How to hold a greasy groove with a charged rim: a two-helix binder for a CGNR zinc finger protein

How does a small protein hold a surface that is oily in the middle, charged at the edges, and lined in places with exposed backbone? Nonpolar side chains suit the middle, but they do nothing for a charge or an unpaired backbone group nearby. That is the problem posed by this site on the CGNR zinc finger domain-containing protein from Dermacoccus nishinomiyaensis. The binder is a minibinder of 66 residues. Every structure and every binding effect described here is computed, not measured.

Target sequence: MRDAYTWTLVGGDLALDLCNTRSWRGDPDRNIERLCSLTEYDSWREAVAQVHGTELPAVTNKAELARIHLLRDTVLQVLDARAGDREASGDATRRLFEMWMSTLSRCTVSNSVPMRLSIDPRRSTAASDELTLHCVEVLSGNLDLVRRCGLDECSWYFRDTTRNHSRRWCMADECGNRYRVRAYARRHK

Starting binder sequence: MTKKEFEEFEEFALEFVQKLRKLAQKQIKETDDPEKKKRIRKDFVKALKTLGGIYQNVYRAYKKSQ

Modelled complex:
């Protein structure tokens, strides 16, 4: 399912669904950059619109896609450090603030009613600027609800909105099943 | 995170506040519309609150690593 050519957005937050465009980061043999082209960005953008109601700007060049990758990987470095996978680093947070300041310097107050902070959608950085704002919002909030999938090789993140904070898997029918099959095999080898 | 790395983060966060202030002042000077000025001030306050949230999350992570 997640290895298919369609997007399954289960993060519960746009910034987490951006993080999840890298798949199987805990398995070197399966580690995949799914956001690998302008065409794949367009496909992902369409899924984002359907799931989150957010109309992201188009990306028309590889430099902007590389900026989006850098932003995503910066957020992943922060989240992975919190999860204990790597040493927390001031470099990732500093890079995020530099991206955020750069984004804010390009924003204007719109002429619309109501007035709001606006990103010119024609600018080559428009997509990465909008995504930066989503990412800083997630990282400013309650990260106790942001969880990594319980299957170590998966590495996806999701916001757990369950009543008892009991969600372990990004997708129970996939990663939950893989975990249970593996656990059964270990007990009955 | 080491204590030294956390202190460097704090210094960077303070510099970021100054940059946010300067950006807001520049944007306010670029318009004569009082409603745009008011919105720019609201956006500056929102950015400070967002920074505060990120700072709290970094601080919690630092304390856990000690």
């Amino acid at each position: 399912m997640r290895d298919a050519y369609t997007w399954t957005l289960v993060g519960g937050d746009l910034a987490l669904d951006l993080c999840n465009t890298r798949s199987w980061r805990g398995d070197p043999d399966r580690n995949i950059e799914r956001l690998c082209s302008l065409t794949e960005y367009d496909s992902w953008r369409e899924a984002v619109a359907q799931v989150h109601g957010t109309e992201l700007p188009a990306v028309t060049n590889k430099a902007e896609l590389a900026r989006i990758h850098l932003l995503r990987d910066t957020v992943l470095q922060v989240l992975d450090a919190r999860a204990g996978d790597r040493e927390a680093s001031g470099d990732a947070t500093r890079r995020l603030f530099e991206m955020w300041m750069s984004t804010l310097s390009r924003c204007t107050v719109s002429n619309s009613v109501p007035m709001r902070l606006s990103i010119d959608p024609r600018r080559s950085t428009a997509a990465s600027d909008e995504l930066t704002l989503h990412c800083v919002e997630v990282l400013s909030g309650n990260l106790d609800l942001v969880r990594r999938c319980g299957l170590d090789e998966c590495s996806w993140y999701f916001r757990d909105t369950t009543r008892n904070h009991s969600r372990r898997w990004c997708m129970a029918d996939e990663c939950g099943n893989r975990y249970r099959v593996r656990a059964y095999a270990r007990r009955h080898k | 995170m080491t204590k030294k790395e956390f202190e460097e983060f704090e210094e960077f966060a303070l510099e970021f506040v100054q940059k946010l202030r300067k950006l807001a002042q520049k944007q306010i000077k670029e318009t004569d519309d009082p409603e745009k000025k008011k919105r720019i001030r609201k956006d500056f306050v929102k950015a400070l609150k967002t920074l505060g949230g990120i700072y709290q999350n970094v601080y919690r992570a630092y304390k856990k690593s000690q």

The target's Phe97, Trp100, Met101 and Leu104 form the oily middle. Arg82, Arg94 and Glu137 bring charge, and the loop around Val109 and Met115 adds a second nonpolar patch. The binder lays two helices across this surface. Each design below changes the reference, meaning the best design so far, which at first is the starting binder.

1. What happens when the binder carries Met1 to Leu and Asn57 to Ser? In the reference, Met1 bonds through its backbone to the target's Glu87 and rests against Ala88. Asn57, on the second helix, uses its side chain to hydrogen-bond the backbone of target Leu139 and Gly141, and it also touches Leu143.
Result: The pair is predicted to bind much more weakly, and the reference stays. The model settles on no reliable placement, so the new contacts cannot be read. Serine is shorter than asparagine and may not keep both hydrogen bonds, but the two mutations are not separated.

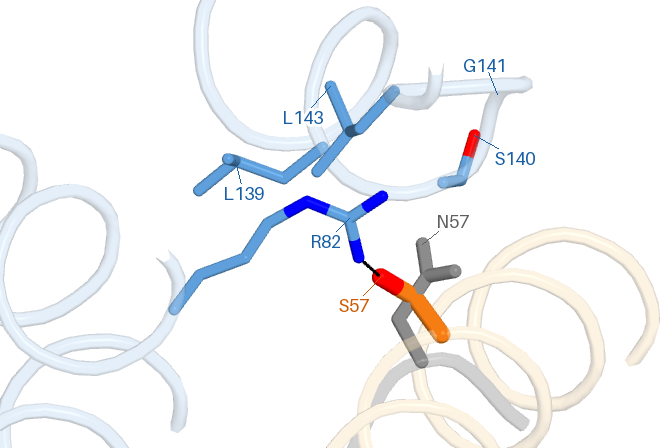
Close-up of Asn57 to Ser, with the old side chain gray, the new one orange, and the target's Arg82, Leu139, Ser140, Gly141 and Leu143 blue. In every panel, a dashed line is a polar contact in that particular model; only those that persist from model to model count as bonds in the text.

2. Can four mutations, Phe12 to Tyr, Glu35 to Ile, Lys36 to Gly and Thr50 to Ile, improve the reference? Phe12 touches target Arg94 and Phe97, and Glu35 touches Met115. Lys36 reaches Val109 and Met115 and hydrogen-bonds Asn111, while Thr50 sits against Trp100 and Ser140.
Result: The set is predicted to be strongly deleterious and is dropped. Ile50 adds the target's Val136 to its contacts, but Tyr12 keeps only Arg94, positions 35 and 36 lose their hold, and Met1 leaves Ala88. Glycine has no side chain to replace lysine's contacts, which probably contributes, though the blame cannot be divided.

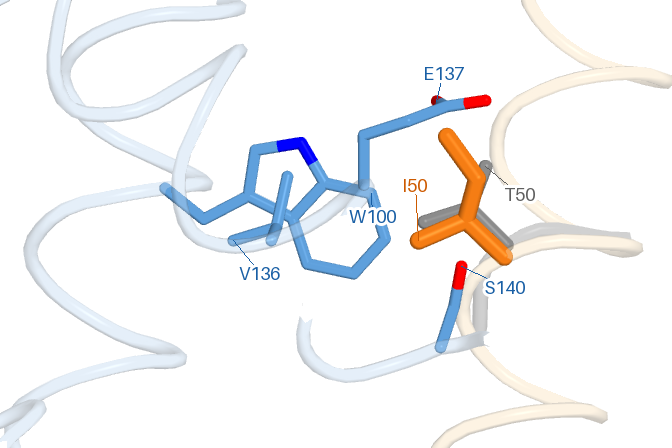
Close-up of Thr50 to Ile beside the target's Trp100, Val136, Glu137 and Ser140.

3. Do Arg39 to Lys and Ile54 to Phe suit the site? Arg39 lies along target Val109 and Arg116. Ile54 fits among Phe97, Leu139 and Ser140.
Result: Predicted binding is weaker, so the reference is unchanged. Yet Lys39 touches Val109 and Met115 and hydrogen-bonds the backbone of Met115, and Phe54 keeps its old neighbors while adding Thr93 and Leu96. Met1 does lose Ala88, but overall the contacts do not explain the decline.

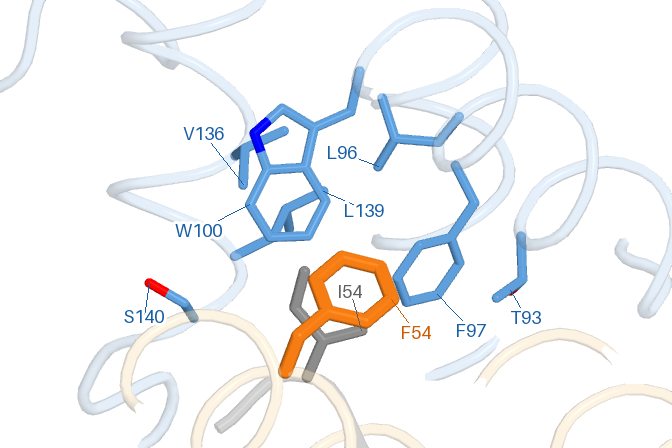
Close-up of Ile54 to Phe beside the target's Thr93, Leu96, Phe97, Trp100, Val136, Leu139 and Ser140.

4. What do Asp43 to Val and Thr50 to Lys do, both on the second helix? Asp43 rests on the target's Leu117, a nonpolar partner for a charged residue. Thr50 touches Trp100 and Ser140, with Glu137 close by.
Result: This design is predicted to bind more tightly, and it becomes the reference, carrying Val43 and Lys50 forward. Val43 touches Val109 as well as Leu117. Lys50 spans Trp100, Val136, Glu137 and Ser140 and forms a salt bridge with Glu137. Nearby, Arg39 now hydrogen-bonds Asn111, while Lys36 gives up its bond to that residue. The pairing of opposite charges at position 50 is a likely source of the gain, but Val43 may share in it.

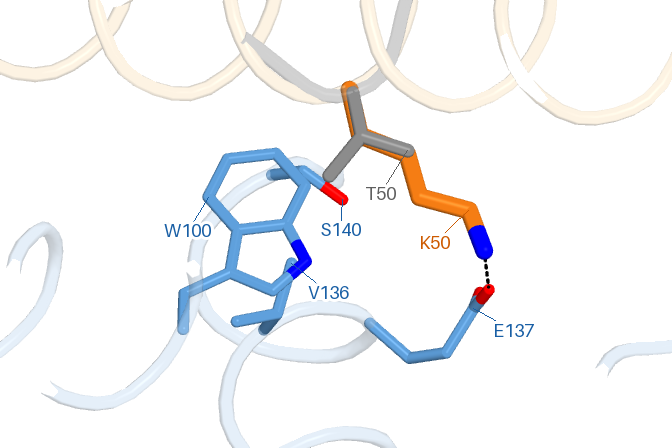
Close-up of Thr50 to Lys beside the target's Trp100, Val136, Glu137 and Ser140.

5. How does the new reference respond to Phe9 to Val, Phe16 to Tyr, Leu23 to Val and Ile40 to Leu? Phe9 touches target Thr93 and Phe97, and Phe16 touches Phe97, Trp100 and Met101. Leu23 meets Leu104 and Ser105, and Ile40 meets Val109.
Result: The combination is predicted to be harmful and is not kept. Val9 makes only faint contact with Gly90 and Thr93, and Val23 has no lasting contact. Tyr16 exchanges Trp100 for Glu98, while Leu40 still meets Val109. The smaller valines probably reach the target less well, although Phe12 and Ile54 pick up some new contacts.

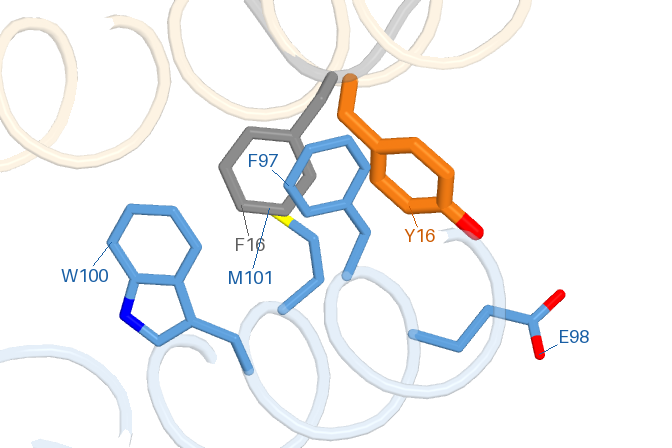
Close-up of Phe16 to Tyr beside the target's Phe97, Glu98, Trp100 and Met101.

6. What is the effect of Leu23 to Ile together with Lys42 to Ser? Leu23 touches the target's Leu104 and Ser105, and Lys42 lies against Met115.
Result: Predicted binding is weaker, and the reference holds. Ile23 touches Met101 and Ser105 but not Leu104, Ser42 only grazes Met115, and the neighboring Leu20 loses Met101. Serine's short side chain may explain the thinner contact at position 42, but the design does not show which mutation matters more.

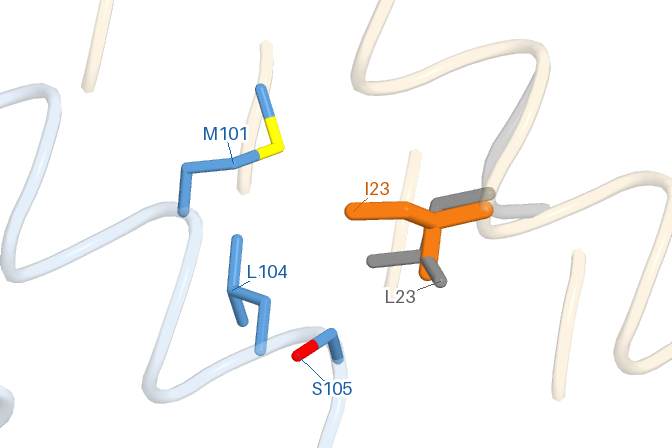
Close-up of Leu23 to Ile beside the target's Met101, Leu104 and Ser105.

7. Would the site accept Met1 to Ser, Lys36 to Val, Lys42 to Leu and Asn57 to Phe? Met1 touches target Ala88, Lys36 now has no lasting contact, and Lys42 touches Met115. Asn57 still hydrogen-bonds the backbone of Leu139 and Gly141 and touches Leu143.
Result: This design is predicted to bind more weakly and is set aside. Phe57 touches Val78, Arg82 and Leu143, but both hydrogen bonds are gone, as expected for a side chain that cannot form them. Ser1 and Val36 have no steady contact, and Leu42 stays on Met115. The loss at position 57 is a plausible cause, not an isolated one.

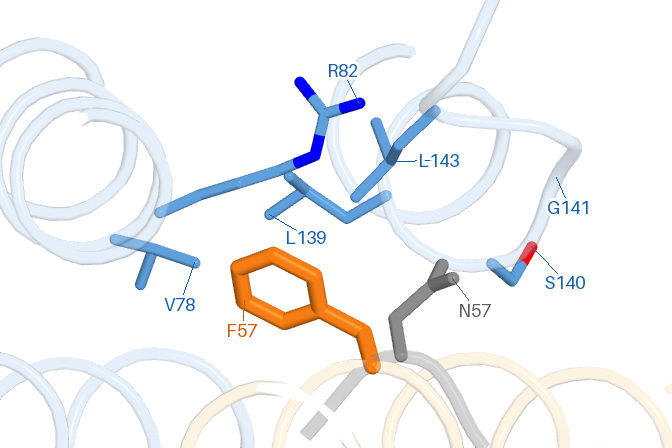
Close-up of Asn57 to Phe beside the target's Val78, Arg82, Leu139, Ser140, Gly141 and Leu143.

8. Can two idle positions be given work by Lys36 to Gln and Ala61 to Ile? In the reference neither residue has a steady contact with the target, though both lie on the second helix, which faces it.
Result: The pair is predicted to be beneficial, and Gln36 and Ile61 join the reference. Gln36 hydrogen-bonds the backbone of target Val109, and Ile61 covers Ala81 and Arg82. Ile54 also gains Trp100, while Arg39 loses its bond to Asn111. New polar and nonpolar contacts probably both help, in unknown shares.

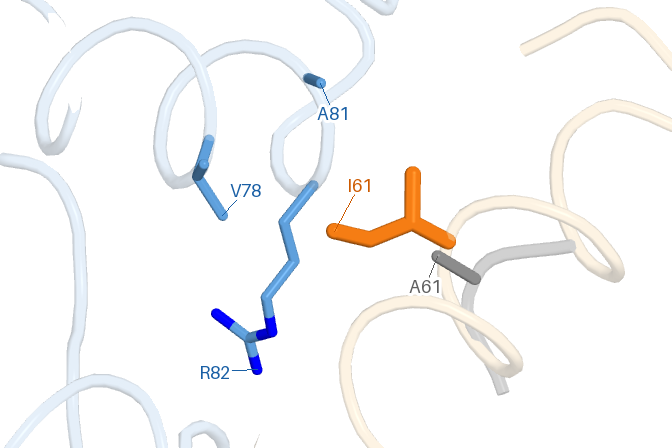
Close-up of Ala61 to Ile beside the target's Val78, Ala81 and Arg82.

9. What follows from Glu5 to Lys, Phe16 to Tyr, Leu23 to Tyr and Ile54 to Ala? Glu5 scarcely meets target Ala88. Phe16 touches Phe97, Trp100 and Met101, Leu23 touches Leu104 and Ser105, and Ile54 touches Phe97, Trp100, Leu139 and Ser140.
Result: Predicted binding is far weaker, and the reference remains. No dependable placement emerges, so there are no new contacts to compare. Alanine is much smaller than isoleucine and would probably leave space at position 54, but any of the four could contribute.

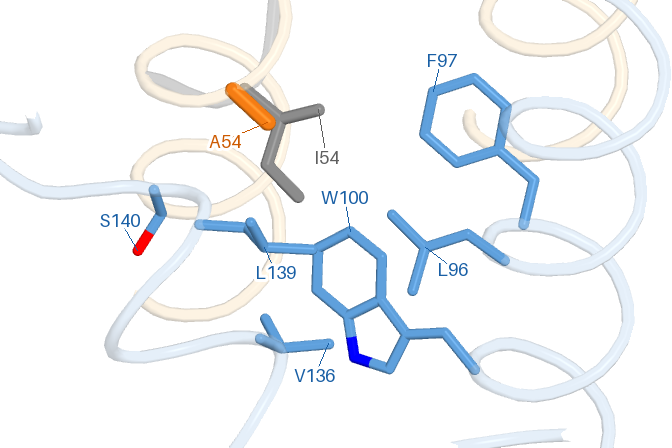
Close-up of Ile54 to Ala, laid onto the earlier design's pose, beside the target's Leu96, Phe97, Trp100, Val136, Leu139 and Ser140.

10. Do Met1 to Tyr, Lys42 to Leu, Lys50 to His and Ile61 to Lys improve matters? Met1 touches target Ala88, and Lys42 touches Met115. Lys50 holds its salt bridge with Glu137 and touches Trp100, Val136 and Ser140, while Ile61 covers Ala81 and Arg82.
Result: The set is predicted to be deleterious, so none of it is carried on. His50 touches the same four residues without the salt bridge, perhaps because histidine is mostly uncharged near neutral pH. Lys61 hydrogen-bonds the backbone of Ala81 but leaves Arg82. Tyr1 adds Ser89, Leu42 keeps Met115, and Ile54 loses Trp100. The separate effects remain unknown.

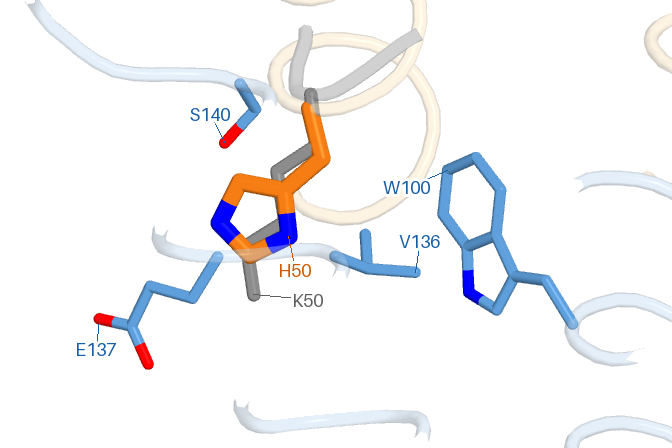
Close-up of Lys50 to His beside the target's Trp100, Val136, Glu137 and Ser140.

11. Is there room for two large aromatic residues, through Gln36 to Trp and Ala47 to Tyr? Gln36 hydrogen-bonds the backbone of target Val109. Ala47 makes only slight contact with Trp100.
Result: The design is predicted to bind much more weakly, and the reference stands. Trp36 touches Ser110 and Asn111 but loses the bond to Val109. Tyr47 gains Trp100, Leu104 and Leu117, and Leu20 drops Met101. Extra aromatic contact evidently does not make up the difference in the prediction; bulk may be a burden here, but the contacts do not prove it.

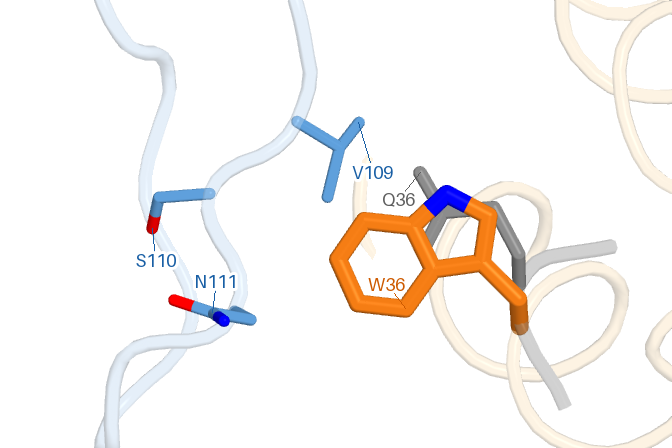
Close-up of Gln36 to Trp beside the target's Val109, Ser110 and Asn111.

12. What changes with Leu20 to Ile, Leu23 to Ile, Lys42 to Tyr and Ala47 to Gln? Leu20 touches target Met101, Leu23 touches Leu104 and Ser105, Lys42 touches Met115, and Ala47 barely reaches Trp100.
Result: The set is predicted to be neutral, and the reference is retained. Ile20, Ile23 and Tyr42 keep the contacts of the residues they replace. Gln47 hydrogen-bonds Trp100 and touches Leu104, while Phe16 trades Trp100 for Glu98. Similar nonpolar contacts may explain the small net change, though opposing effects could also cancel.

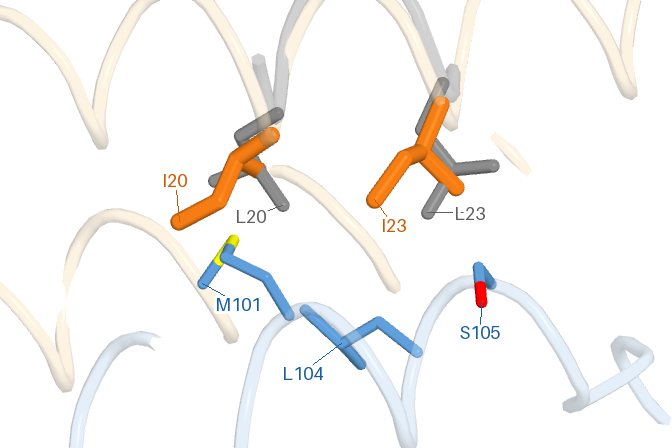
Close-up of Leu23 to Ile and Leu20 to Ile beside the target's Met101, Leu104 and Ser105.

13. How does the interface take two acidic residues, Lys42 to Asp and Ile54 to Glu? Lys42 touches target Met115. Ile54 sits among Phe97, Trp100, Leu139 and Ser140.
Result: Both together are predicted to be severely harmful, and they are rejected. The model finds no trustworthy placement. A charged glutamate is a poor match for the largely nonpolar surroundings of position 54, which is a likely reason, though Asp42 may add to the damage.

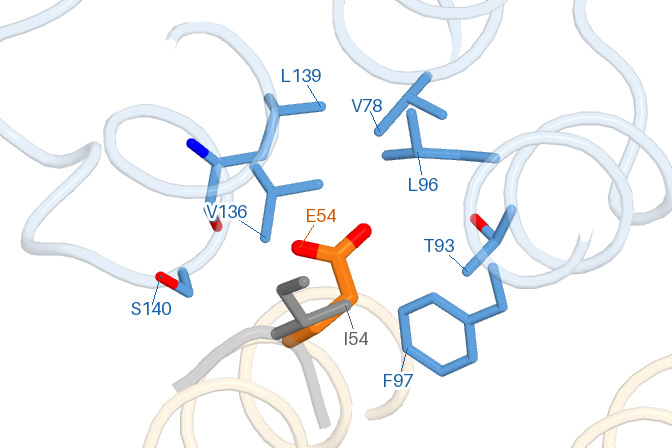
Close-up of Ile54 to Glu beside the target's Val78, Thr93, Leu96, Phe97, Val136, Leu139 and Ser140.

14. What do Leu23 to Glu and Gln36 to Asn bring? Leu23 touches the target's Leu104 and Ser105, and Gln36 hydrogen-bonds the backbone of Val109.
Result: Predicted binding is much weaker, leaving the reference in place. Glu23 keeps Ser105 but loses Leu104, and Asn36 has no steady contact. Val58 gains Thr93, which does not compensate. Putting a charge where leucine met a nonpolar partner probably hurts, but the shorter Asn36 may matter as well.

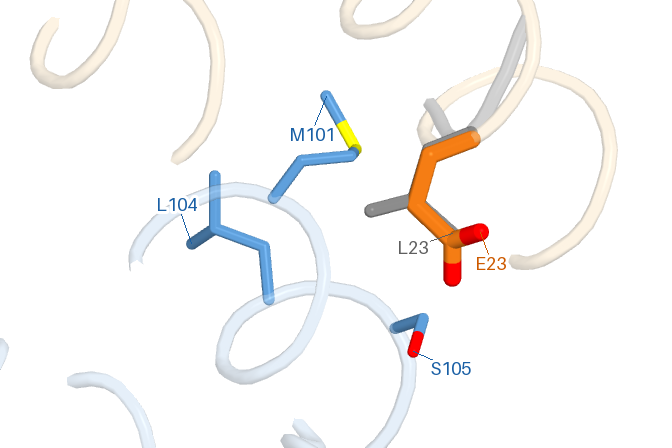
Close-up of Leu23 to Glu beside the target's Met101, Leu104 and Ser105.

15. Can the second helix take Val43 to Ala and Gly53 to Asn? Val43 touches target Val109, Met115 and Leu117. Gly53 comes only lightly near Leu139 and Ser140.
Result: The two are predicted to be harmless but no improvement, so the reference is kept. The smaller Ala43 loses Leu117 and keeps the other two, while Asn53 hydrogen-bonds the backbone of Ser140. Elsewhere Lys46 gains Met115 and Phe12 loses Phe97. A loss and a gain may offset each other.

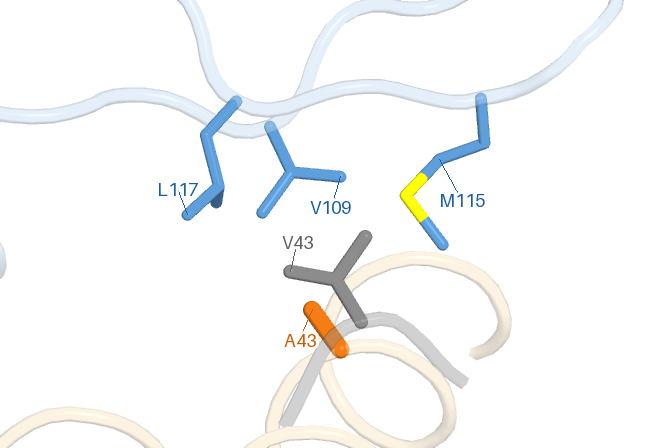
Close-up of Val43 to Ala beside the target's Val109, Met115 and Leu117.

16. What if Leu20 to Phe enlarges one side chain while Lys50 to Ser shortens another? Leu20 touches target Met101. Lys50 touches Trp100, Val136 and Ser140 and forms the salt bridge with Glu137.
Result: This design is predicted to bind far more weakly and goes no further. Phe20 adds Leu104 to Met101, but Ser50 keeps only Trp100. Serine carries no charge to pair with Glu137, a probable cause, with Phe20's share unresolved.

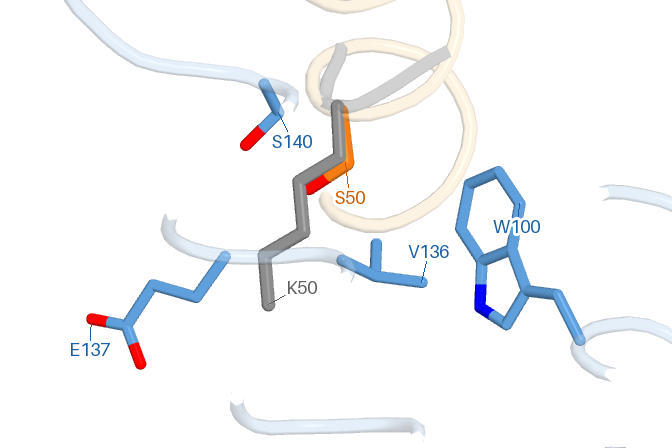
Close-up of Lys50 to Ser beside the target's Trp100, Val136, Glu137 and Ser140.

17. What becomes of the first helix with Phe12 to Asp, Phe16 to Ser and Leu23 to Ile, joined by Ala47 to Gln on the second? Phe12 touches target Arg94 and Phe97, and Phe16 touches Phe97, Trp100 and Met101. Leu23 touches Leu104 and Ser105, and Ala47 barely meets Trp100.
Result: Predicted binding is stronger, and all four mutations enter the reference. Asp12 keeps both neighbors and forms a salt bridge with Arg94. Ser16 gives up Trp100, Ile23 adds Met101, and Gln47 hydrogen-bonds Trp100 while touching Leu104 and Leu117. Opposite charges at Asp12 and Arg94 offer a likely reason, but no design tests that mutation alone.

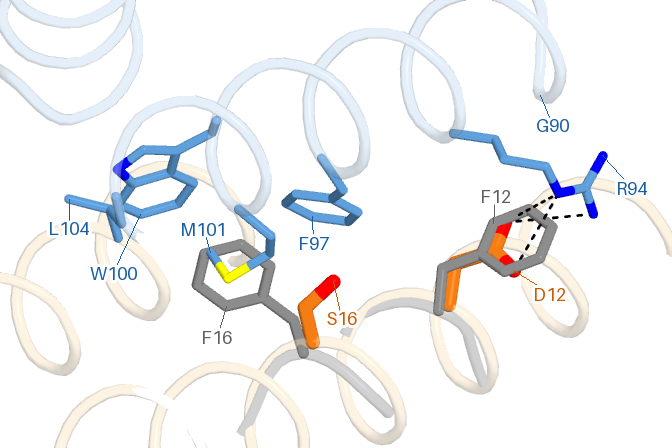
Close-up of Phe16 to Ser and Phe12 to Asp beside the target's Gly90, Arg94, Phe97, Trp100, Met101 and Leu104.

This last design is the best overall, and it is predicted to bind far more tightly than the starting binder. It combines Asp12, Ser16, Ile23, Gln36, Val43, Gln47, Lys50 and Ile61.

Final binder sequence: MTKKEFEEFEEDALESVQKLRKIAQKQIKETDDPEQKKRIRKVFVKQLKKLGGIYQNVYRIYKKSQ

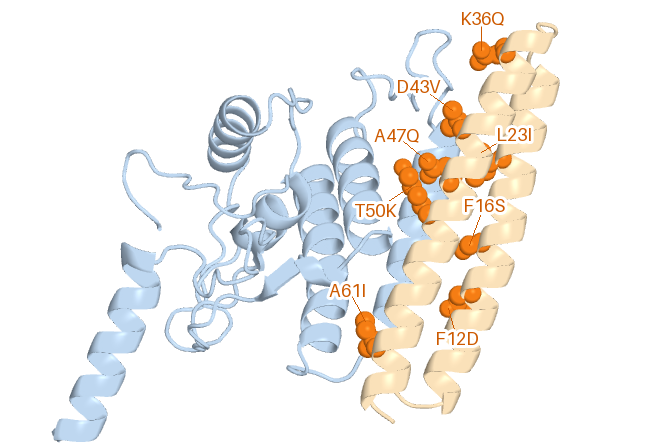
The whole final complex, with the target pale blue, the binder pale orange, and the side chains that differ from the start shown as orange spheres.

What does this target want from a binder? The predictions favor matching each part of the surface in kind. At the charged rim, they favor a lysine at position 50 facing Glu137 and an aspartate at position 12 facing Arg94. Designs with isoleucine, histidine or serine at position 50 all fare worse, though always alongside other mutations.

In the oily middle, position 54 favors isoleucine: phenylalanine, alanine and glutamate all appear in weaker designs. Position 23 favors leucine or isoleucine, while valine, tyrosine and glutamate appear only in losing sets. Position 43 accepts valine or alanine against the loop, and isoleucine at position 61 suits Ala81 and Arg82.

Where target backbone is exposed, the predictions favor side chains that can hydrogen-bond it: glutamine at position 36 for Val109, and asparagine at position 57 for Leu139 and Gly141. Glutamine at position 47 plays a similar polar role beside Trp100.

The patterns to avoid are a charge placed against nonpolar neighbors, a side chain too short to keep its contact, and added bulk that costs a hydrogen bond. More contacts alone do not ensure a better prediction. Because the mutations were always tried in groups, these remain leads for single-mutation tests, not settled rules.